# Reading a minibinder interface on an XVIPCD domain

The target is an X-Tfes XVIPCD domain-containing protein from Xanthomonadaceae, and the sequence used here may cover just one domain of it. The binding site is a patch of beta strands with hydrophobic and aromatic side chains, flanked by loops rich in polar and charged residues.

Target sequence: MAVHPQPHDPLHQQAEDAIRRLEQGLGREYDDNSARLAASSAYLAKENGLSRIDHVVLSENTKSVRQGENVFVVEGALNDPAHKMAHMKTSDAIAQPVEQSLAQLQALGETRRQQQSQQQEQQREQSIAPQHRMV

The binder is a helical miniprotein of 78 residues.

Starting sequence: QKRPVDRDEVLNLVKLFFAKNPNDKAFLYLHRDLTAILDDKKLSDDEKRKIVADFKDDAKGKSKDVQELMKEVFKLVN

Predicted starting complex, target first:
């Protein structure tokens, strides 16, 4: 019995690409924690209504915030005040295995597609139904 | 007594100043950091107020616009 490939959510590839750039800018290699971060970031983005990931950045060190304490996922330009953003603790993002985060991403994508299909069917019925009659 | 800290009031004000100064990284970093602090369920409103006070103190070494923002944010949370 053949196993069919599952659809890949483009947010996962976009998160991987953004995190490769993040790791390169920090002088770090892409490792298992990077992969965990990418999968968690993709789910975070989808959960928060982002349609794409343009950047992934970490918090800077301040008196009240440690460097890298938070991860931010951004749709849009970093200097655009209208960009969409979601965040989580970096420790939470890397605590979860890649497989678990991807399963959550897939489940959320399936739920969203089912909701869109139901809305399209309701919209189609509303636009057609009043004039439909059997003769 | 003090009213609860209103996340959206603070962040809308931060976004207003960010929009006027889109190339000033101070507003970019404040937007990120304040978003994370205001969303932190482990912090009480009093703890959030103390962190805002720290950010206001840190603003003293920054531009007049950053100082003005943090004065107004401080007023909003107190």

Nothing here has been measured at the bench: both the structures and the effects of mutations are computational predictions.

At the start, the binder's second helix lies across target strand residues Val57, Phe72, Met85 and His87. Its first helix and the following loop meet the target loop around Asn79 and Pro81, while its third helix reaches another target loop at Lys63 and Ser64. Each candidate is made from the best design so far, called the reference, and compared with it. Mutations always refer to the binder.

## The two flanking loops

The first candidate combines F18M, A19I and D39S, and it scores far below the reference. In the starting design, binder Phe18 rests against target Asn79 and Pro81, Ala19 sits against that same proline, and Asp39 hydrogen-bonds to target His87. The mutant cannot be placed reliably, so its contacts are unknown. Losing a ring, crowding the proline and shortening a hydrogen-bonding side chain are all plausible costs.

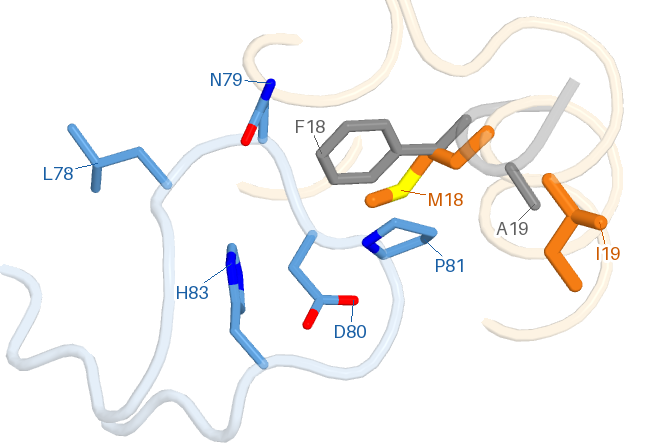
A19I and F18M are overlaid on the earlier design's pose, with old side chains in gray, new ones in orange, and target Leu78, Asn79, Asp80, Pro81 and His83 in blue. Throughout, dashed lines are the polar contacts of just the one model drawn; some don't hold up in repeat predictions, and the text doesn't count them.

Together, F18M, P22N and F55R are predicted to destabilize the complex severely. Binder Asn22 gains hydrogen bonds to target Asn79, and Arg55 gains them to target Thr62 and Ser64. However, Met18 only grazes the loop that the phenylalanine covers, binder Asn23 loses its hydrogen bond to target Asn79, and binder Ala36 leaves target Phe72. The new polar contacts apparently fail to pay for what is lost.

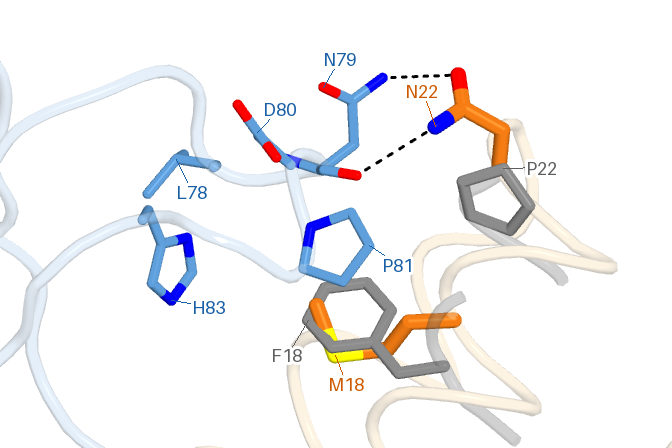
F18M and P22N are shown beside target Leu78, Asn79, Asp80, Pro81 and His83.

With D40S, F55L and D58N, the design scores far below the reference, and no dependable binding pose emerges. Binder Asp40 originally forms a salt bridge with target Lys89, whereas Phe55 and Asp58 only brush target Thr62 and Lys63, respectively. Removing two negative charges near target lysines may hurt, though the three effects cannot be separated.

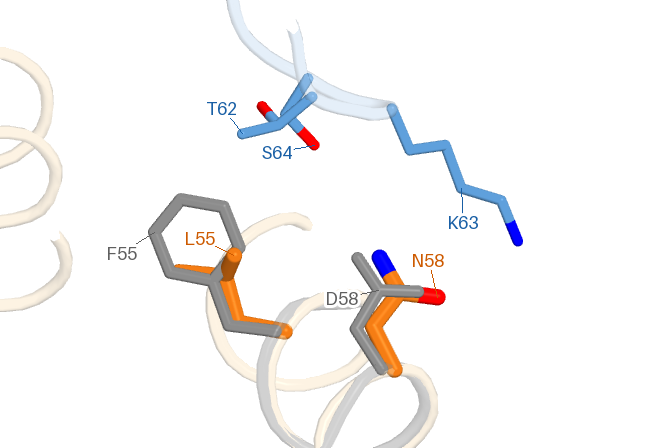
F55L and D58N are superimposed on the earlier pose near target Thr62, Lys63 and Ser64.

Pairing P22D with F55S is predicted to destabilize the complex greatly. Binder Pro22 has only marginal contact with target Asn79, as does Phe55 with target Thr62, so the contacts do little to explain why the placement becomes uncertain. The cost could lie within the binder, since proline restrains a loop and phenylalanine often supports helix packing.

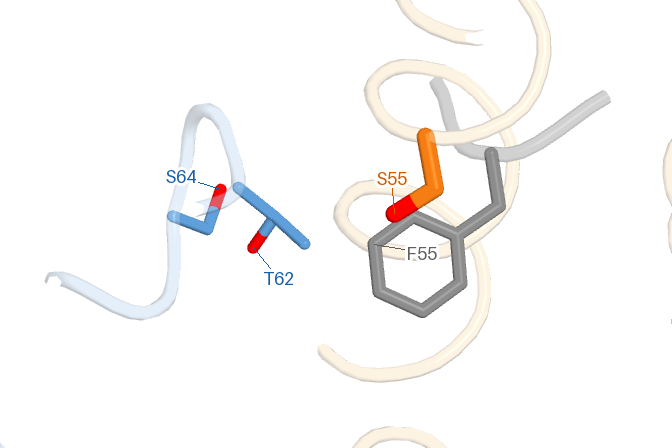
F55S is shown with target Thr62 and Ser64.

K15H, a single mutation in the first helix, scores below the reference. The lysine hardly reaches target Pro81, while the histidine makes a hydrogen bond to its backbone. That gain does not account for the result, and it is a reminder that an extra hydrogen bond need not improve a design. The starting sequence remains the reference.

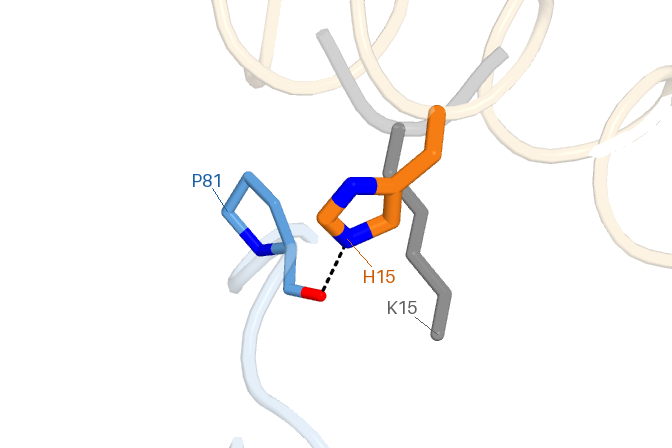
K15H is shown next to target Pro81.

## Around target Met85, Pro81 and Lys63

H31Y, in the second helix, is predicted to stabilize the complex. The histidine only skims target His83 and Met85, but the tyrosine settles against Met85. Methionine's flexible, sulfur-containing side chain pairs well with aromatic rings, and the larger ring probably closes a gap over the strand. This candidate becomes the reference.

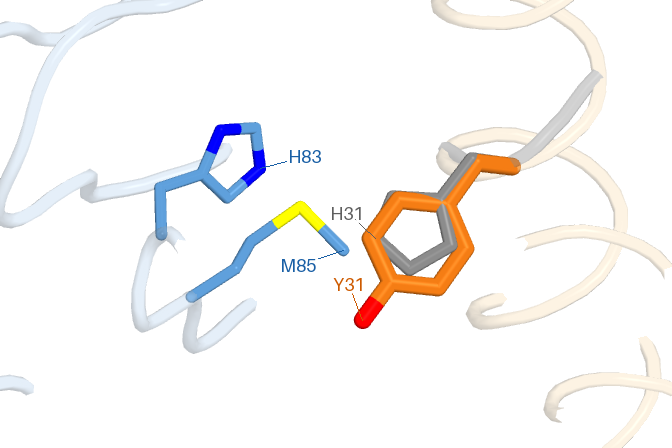
H31Y is shown with target His83 and Met85.

On that background, F18W scores below the reference. Binder Phe18 now contacts target Asn79, Pro81 and His83, and the tryptophan trades His83 for Asp80. Elsewhere, binder Ala19 comes away from target Pro81, and the salt bridge from binder Asp40 to target Lys89 disappears. The bulkier ring may shift how this version of the binder sits.

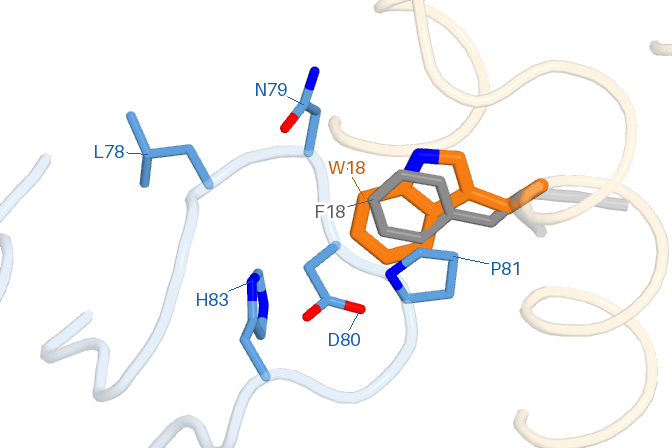
F18W is shown against target Leu78, Asn79, Asp80, Pro81 and His83.

A large destabilization is predicted for K15I, N23S and L28V together, and the binder's position becomes unclear. All three sites face one target loop: Lys15 lies near target Pro81, Asn23 hydrogen-bonds to target Asn79, and Leu28 leans on target Leu78. Shortening two contacting side chains at once could leave that loop poorly held.

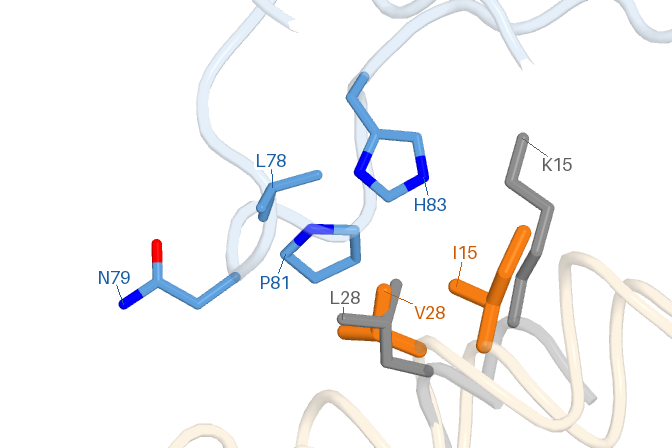
L28V and K15I are shown near target Leu78, Asn79, Pro81 and His83.

The candidate carrying L28I and D58E scores above the reference. At binder position 28, packing moves from target Leu78 to Asn79. Glu58 keeps the aspartate's contact with target Lys63 and adds a hydrogen bond to its backbone, perhaps thanks to the extra methylene. Binder Ala36 also gains contact with target His87, and binder Asp54 forms a salt bridge with target Lys63. Neither mutation can be credited alone, and both join H31Y in the reference.

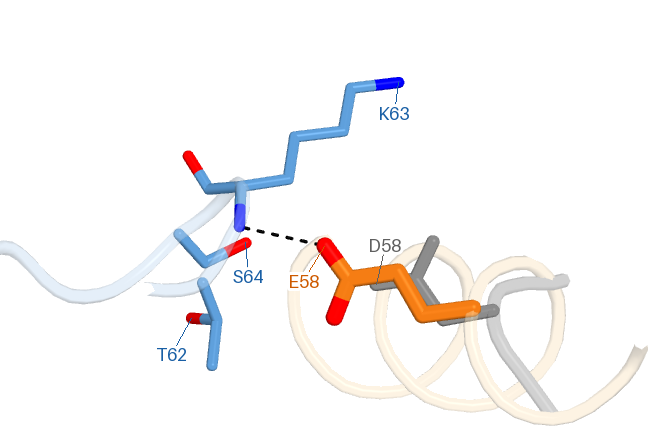
D58E is shown beside target Thr62, Lys63 and Ser64.

F18V is predicted to destabilize the complex sharply. In the reference, the phenylalanine spans target Asn79, Asp80, Pro81 and His83, but with valine there is no trustworthy pose. A short, branched side chain probably cannot cover this broad surface, and valine is also less suited to a helix.

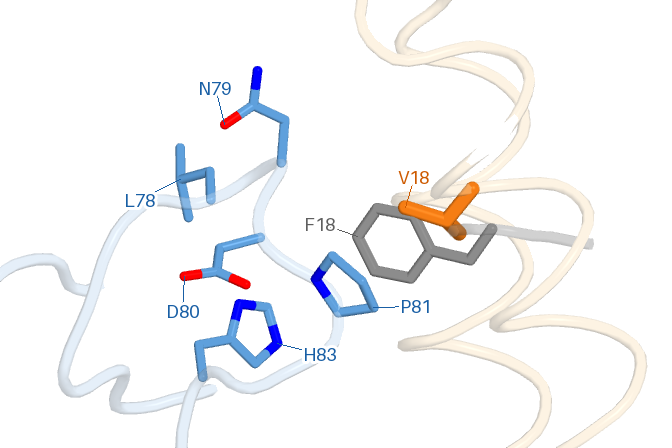
F18V is shown with target Leu78, Asn79, Asp80, Pro81 and His83.

## The polar rim at target Asn79 and Glu60

N23T scores about level with the reference. Binder Asn23 hydrogen-bonds to target Asn79, while threonine makes no lasting contact with the target. The bond seems to contribute little on balance, as often happens where water can satisfy the same groups. The reference keeps its asparagine.

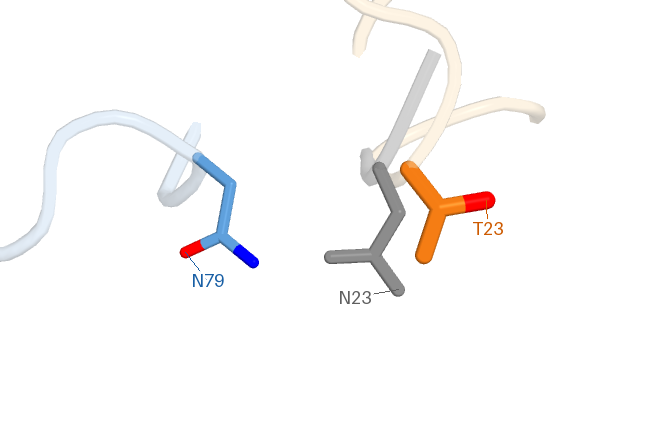
N23T is shown near target Asn79.

Predicted stability is essentially unchanged by Y29S. The tyrosine lies against target Glu60, whereas serine hydrogen-bonds to it, and binder Arg32 picks up a contact with target Met85. A small polar group appears to serve about as well here as a large ring. The mutation is not carried forward.

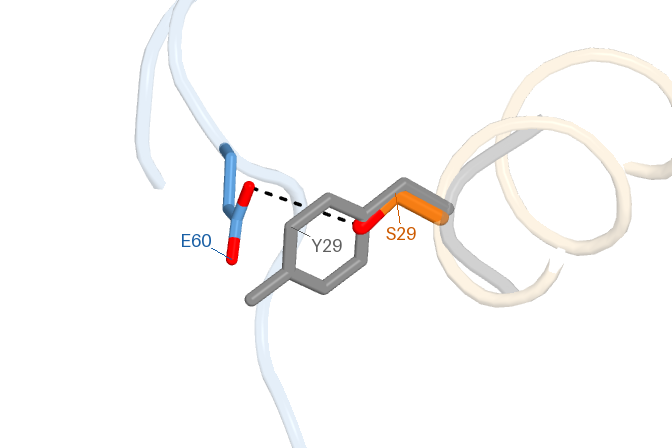
Y29S is shown beside target Glu60.

## The strand surface and its neighboring loops

Combining A36M with D54P gives a candidate that scores far below the reference. Binder Ala36 touches target Phe72 and His87, and methionine extends that footprint to target Ser59, Val65 and Asn70. Pro54, however, gives up the aspartate's salt bridge to target Lys63 and hydrogen bond to target Ser64. Binder Glu58 also loses its hold on target Lys63, and binder Asp40 its bridge to target Lys89. Proline may distort the third helix, although crowding by the methionine cannot be excluded.

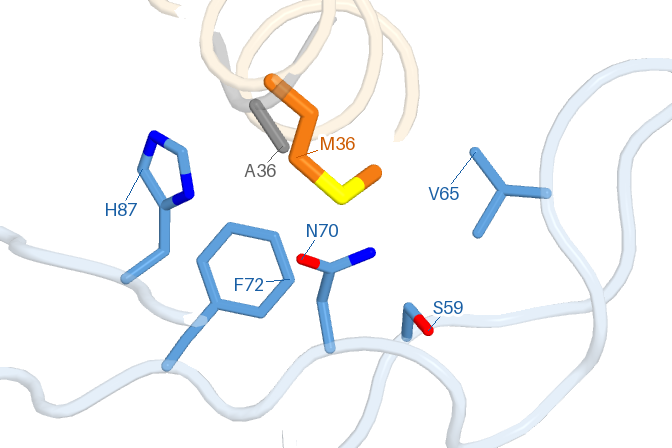
A36M is shown among target Ser59, Val65, Asn70, Phe72 and His87.

Two neighboring loop mutations, P22H and N23Y, are predicted to destabilize the complex heavily. They replace a glancing contact and a hydrogen bond with target Asn79, and the resulting arrangement is too uncertain to interpret. Since N23T drops that bond at little cost, added bulk or an altered loop shape is the likelier explanation.

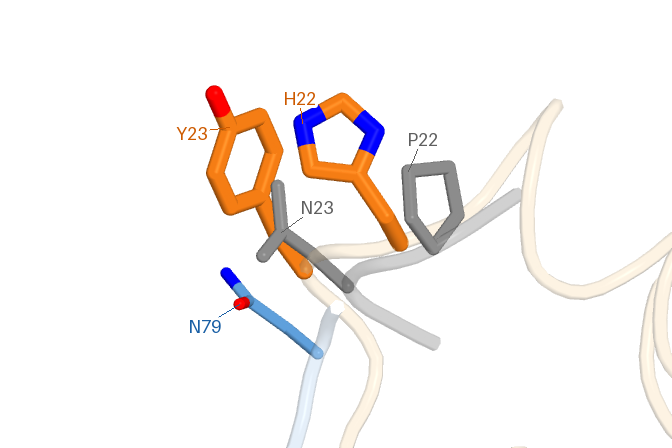
P22H and N23Y are shown with target Asn79.

On its own, R32D scores far below the reference, leaving no reliable pose. Binder Arg32 lies across target Val57 and Phe72, where its long aliphatic stem and flat guanidinium group can act as packing surfaces. Aspartate is much shorter and reverses the charge, so it probably leaves a gap while bringing a carboxylate close to a hydrophobic patch.

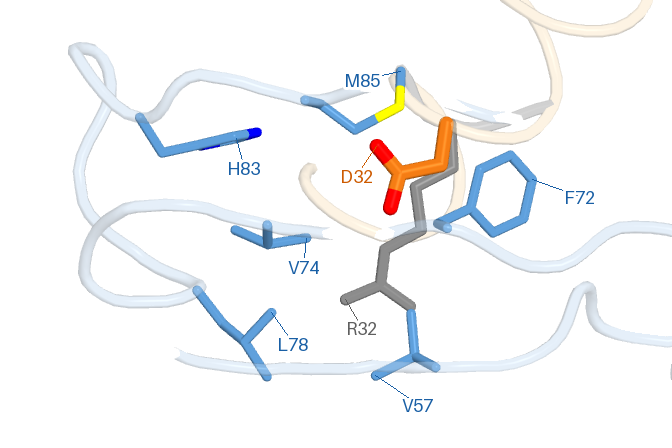
R32D is shown facing target Val57, Phe72, Val74, Leu78, His83 and Met85.

P22Q with N23T scores roughly the same as the reference, which stays in place. Where binder Pro22 just brushes target Asn79, Gln22 rests on target Pro81, and Thr23 again gives up the hydrogen bond to target Asn79. Proline therefore does not seem essential in this loop. The earlier losses involving position 22 may reflect the particular replacements or the mutations accompanying them.

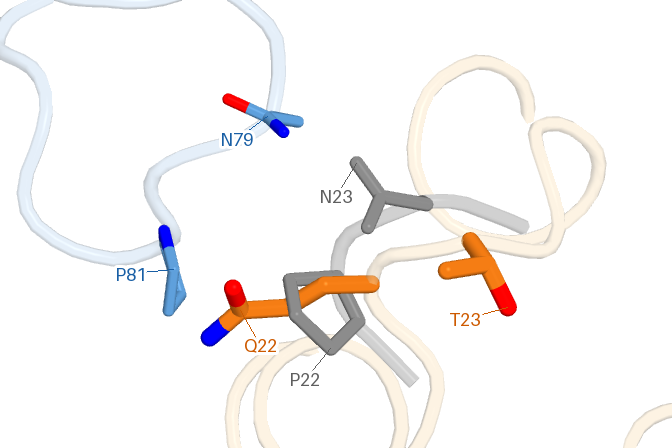
P22Q and N23T are shown near target Asn79 and Pro81.

In the second helix, D33K plus T35I is predicted to destabilize the complex strongly. Binder Asp33 sits at the fringe of target Ser59, Thr62, Val65 and Phe72, while Thr35 contacts target Met85. The mutant has no well-defined placement. Either the charge reversal or the extra bulk beside the methionine could be responsible.

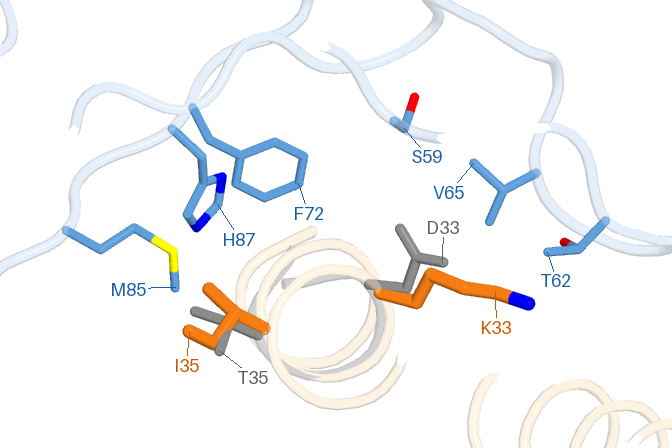
D33K and T35I are overlaid on the earlier pose with target Ser59, Thr62, Val65, Phe72, Met85 and His87.

A candidate with F18W, D24E and Y29N scores above the reference and replaces it. Binder Trp18 covers target Asn79, Asp80, Pro81 and His83, just as the phenylalanine does. Asn29 swaps the tyrosine's packing against target Glu60 for a hydrogen bond, and position 24 has no persistent target contact before or after. Binder Ala19 and Ala36 lose contact with target Pro81 and His87, respectively.

Unlike in the earlier F18W candidate, the tryptophan keeps target His83 within reach. But both the background and the accompanying mutations differ, so the gain belongs to the combination, and the contacts do not fully explain it.

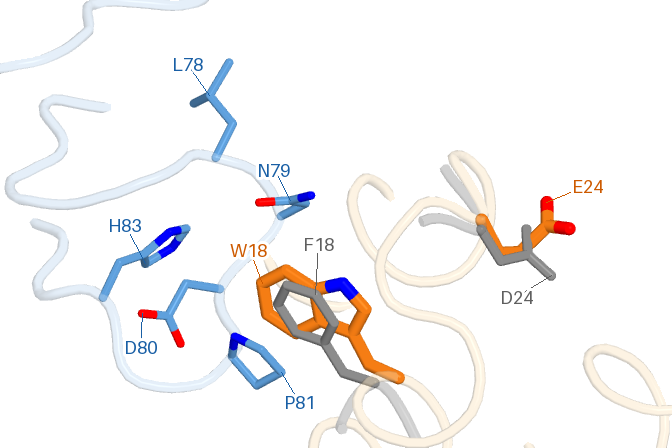
F18W and D24E are shown with target Leu78, Asn79, Asp80, Pro81 and His83.

## The interface as a whole

The best design carries F18W, D24E, L28I, Y29N, H31Y and D58E. It scores far above the starting design, and its interface is predicted with confidence.

Final sequence: QKRPVDRDEVLNLVKLFWAKNPNEKAFINLYRDLTAILDDKKLSDDEKRKIVADFKDEAKGKSKDVQELMKEVFKLVN

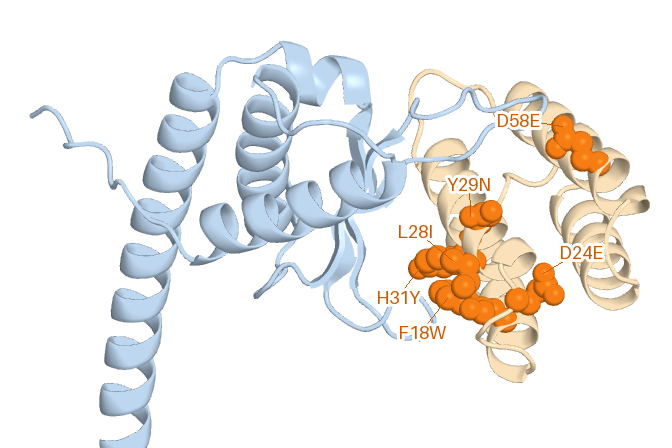
The final complex is shown with the target in pale blue, the binder in pale orange, and side chains that differ from the start as orange spheres.

The predictions favor a binder whose second helix covers the target's strands. Binder Tyr31 and Thr35 meet target Met85, Arg32 lies over target Val57 and Phe72, Ala36 fits against target Phe72, and Asp39 hydrogen-bonds to target His87. Single mutations support tyrosine over histidine at 31 and the long arginine over aspartate at 32. Evidence for the other three comes only from combinations.

At the target loop from Asn79 to His83, the preference is for a large aromatic side chain at binder position 18, either phenylalanine or, in a suitable background, tryptophan. Binder Ile28 adds packing nearby. On the other flank, the favored design has a third helix that presents Ile51 to target Ser64 and an acidic Glu58 to target Lys63. Target Glu60 takes a salt bridge from binder Lys25 and a hydrogen bond from binder Asn29, although position 29 accepts quite different side chains.

The predictions argue most directly against valine at binder position 18, aspartate at 32 and, less strongly, histidine at 15. Combined mutations also suggest avoiding methionine at 18, proline in the third helix, a pair of bulky rings at 22 and 23, and removal of the acids at 33, 39 and 40. Overall, they favor preserving the packing over the strands and the target's Pro81 loop ahead of adding hydrogen bonds around the rim.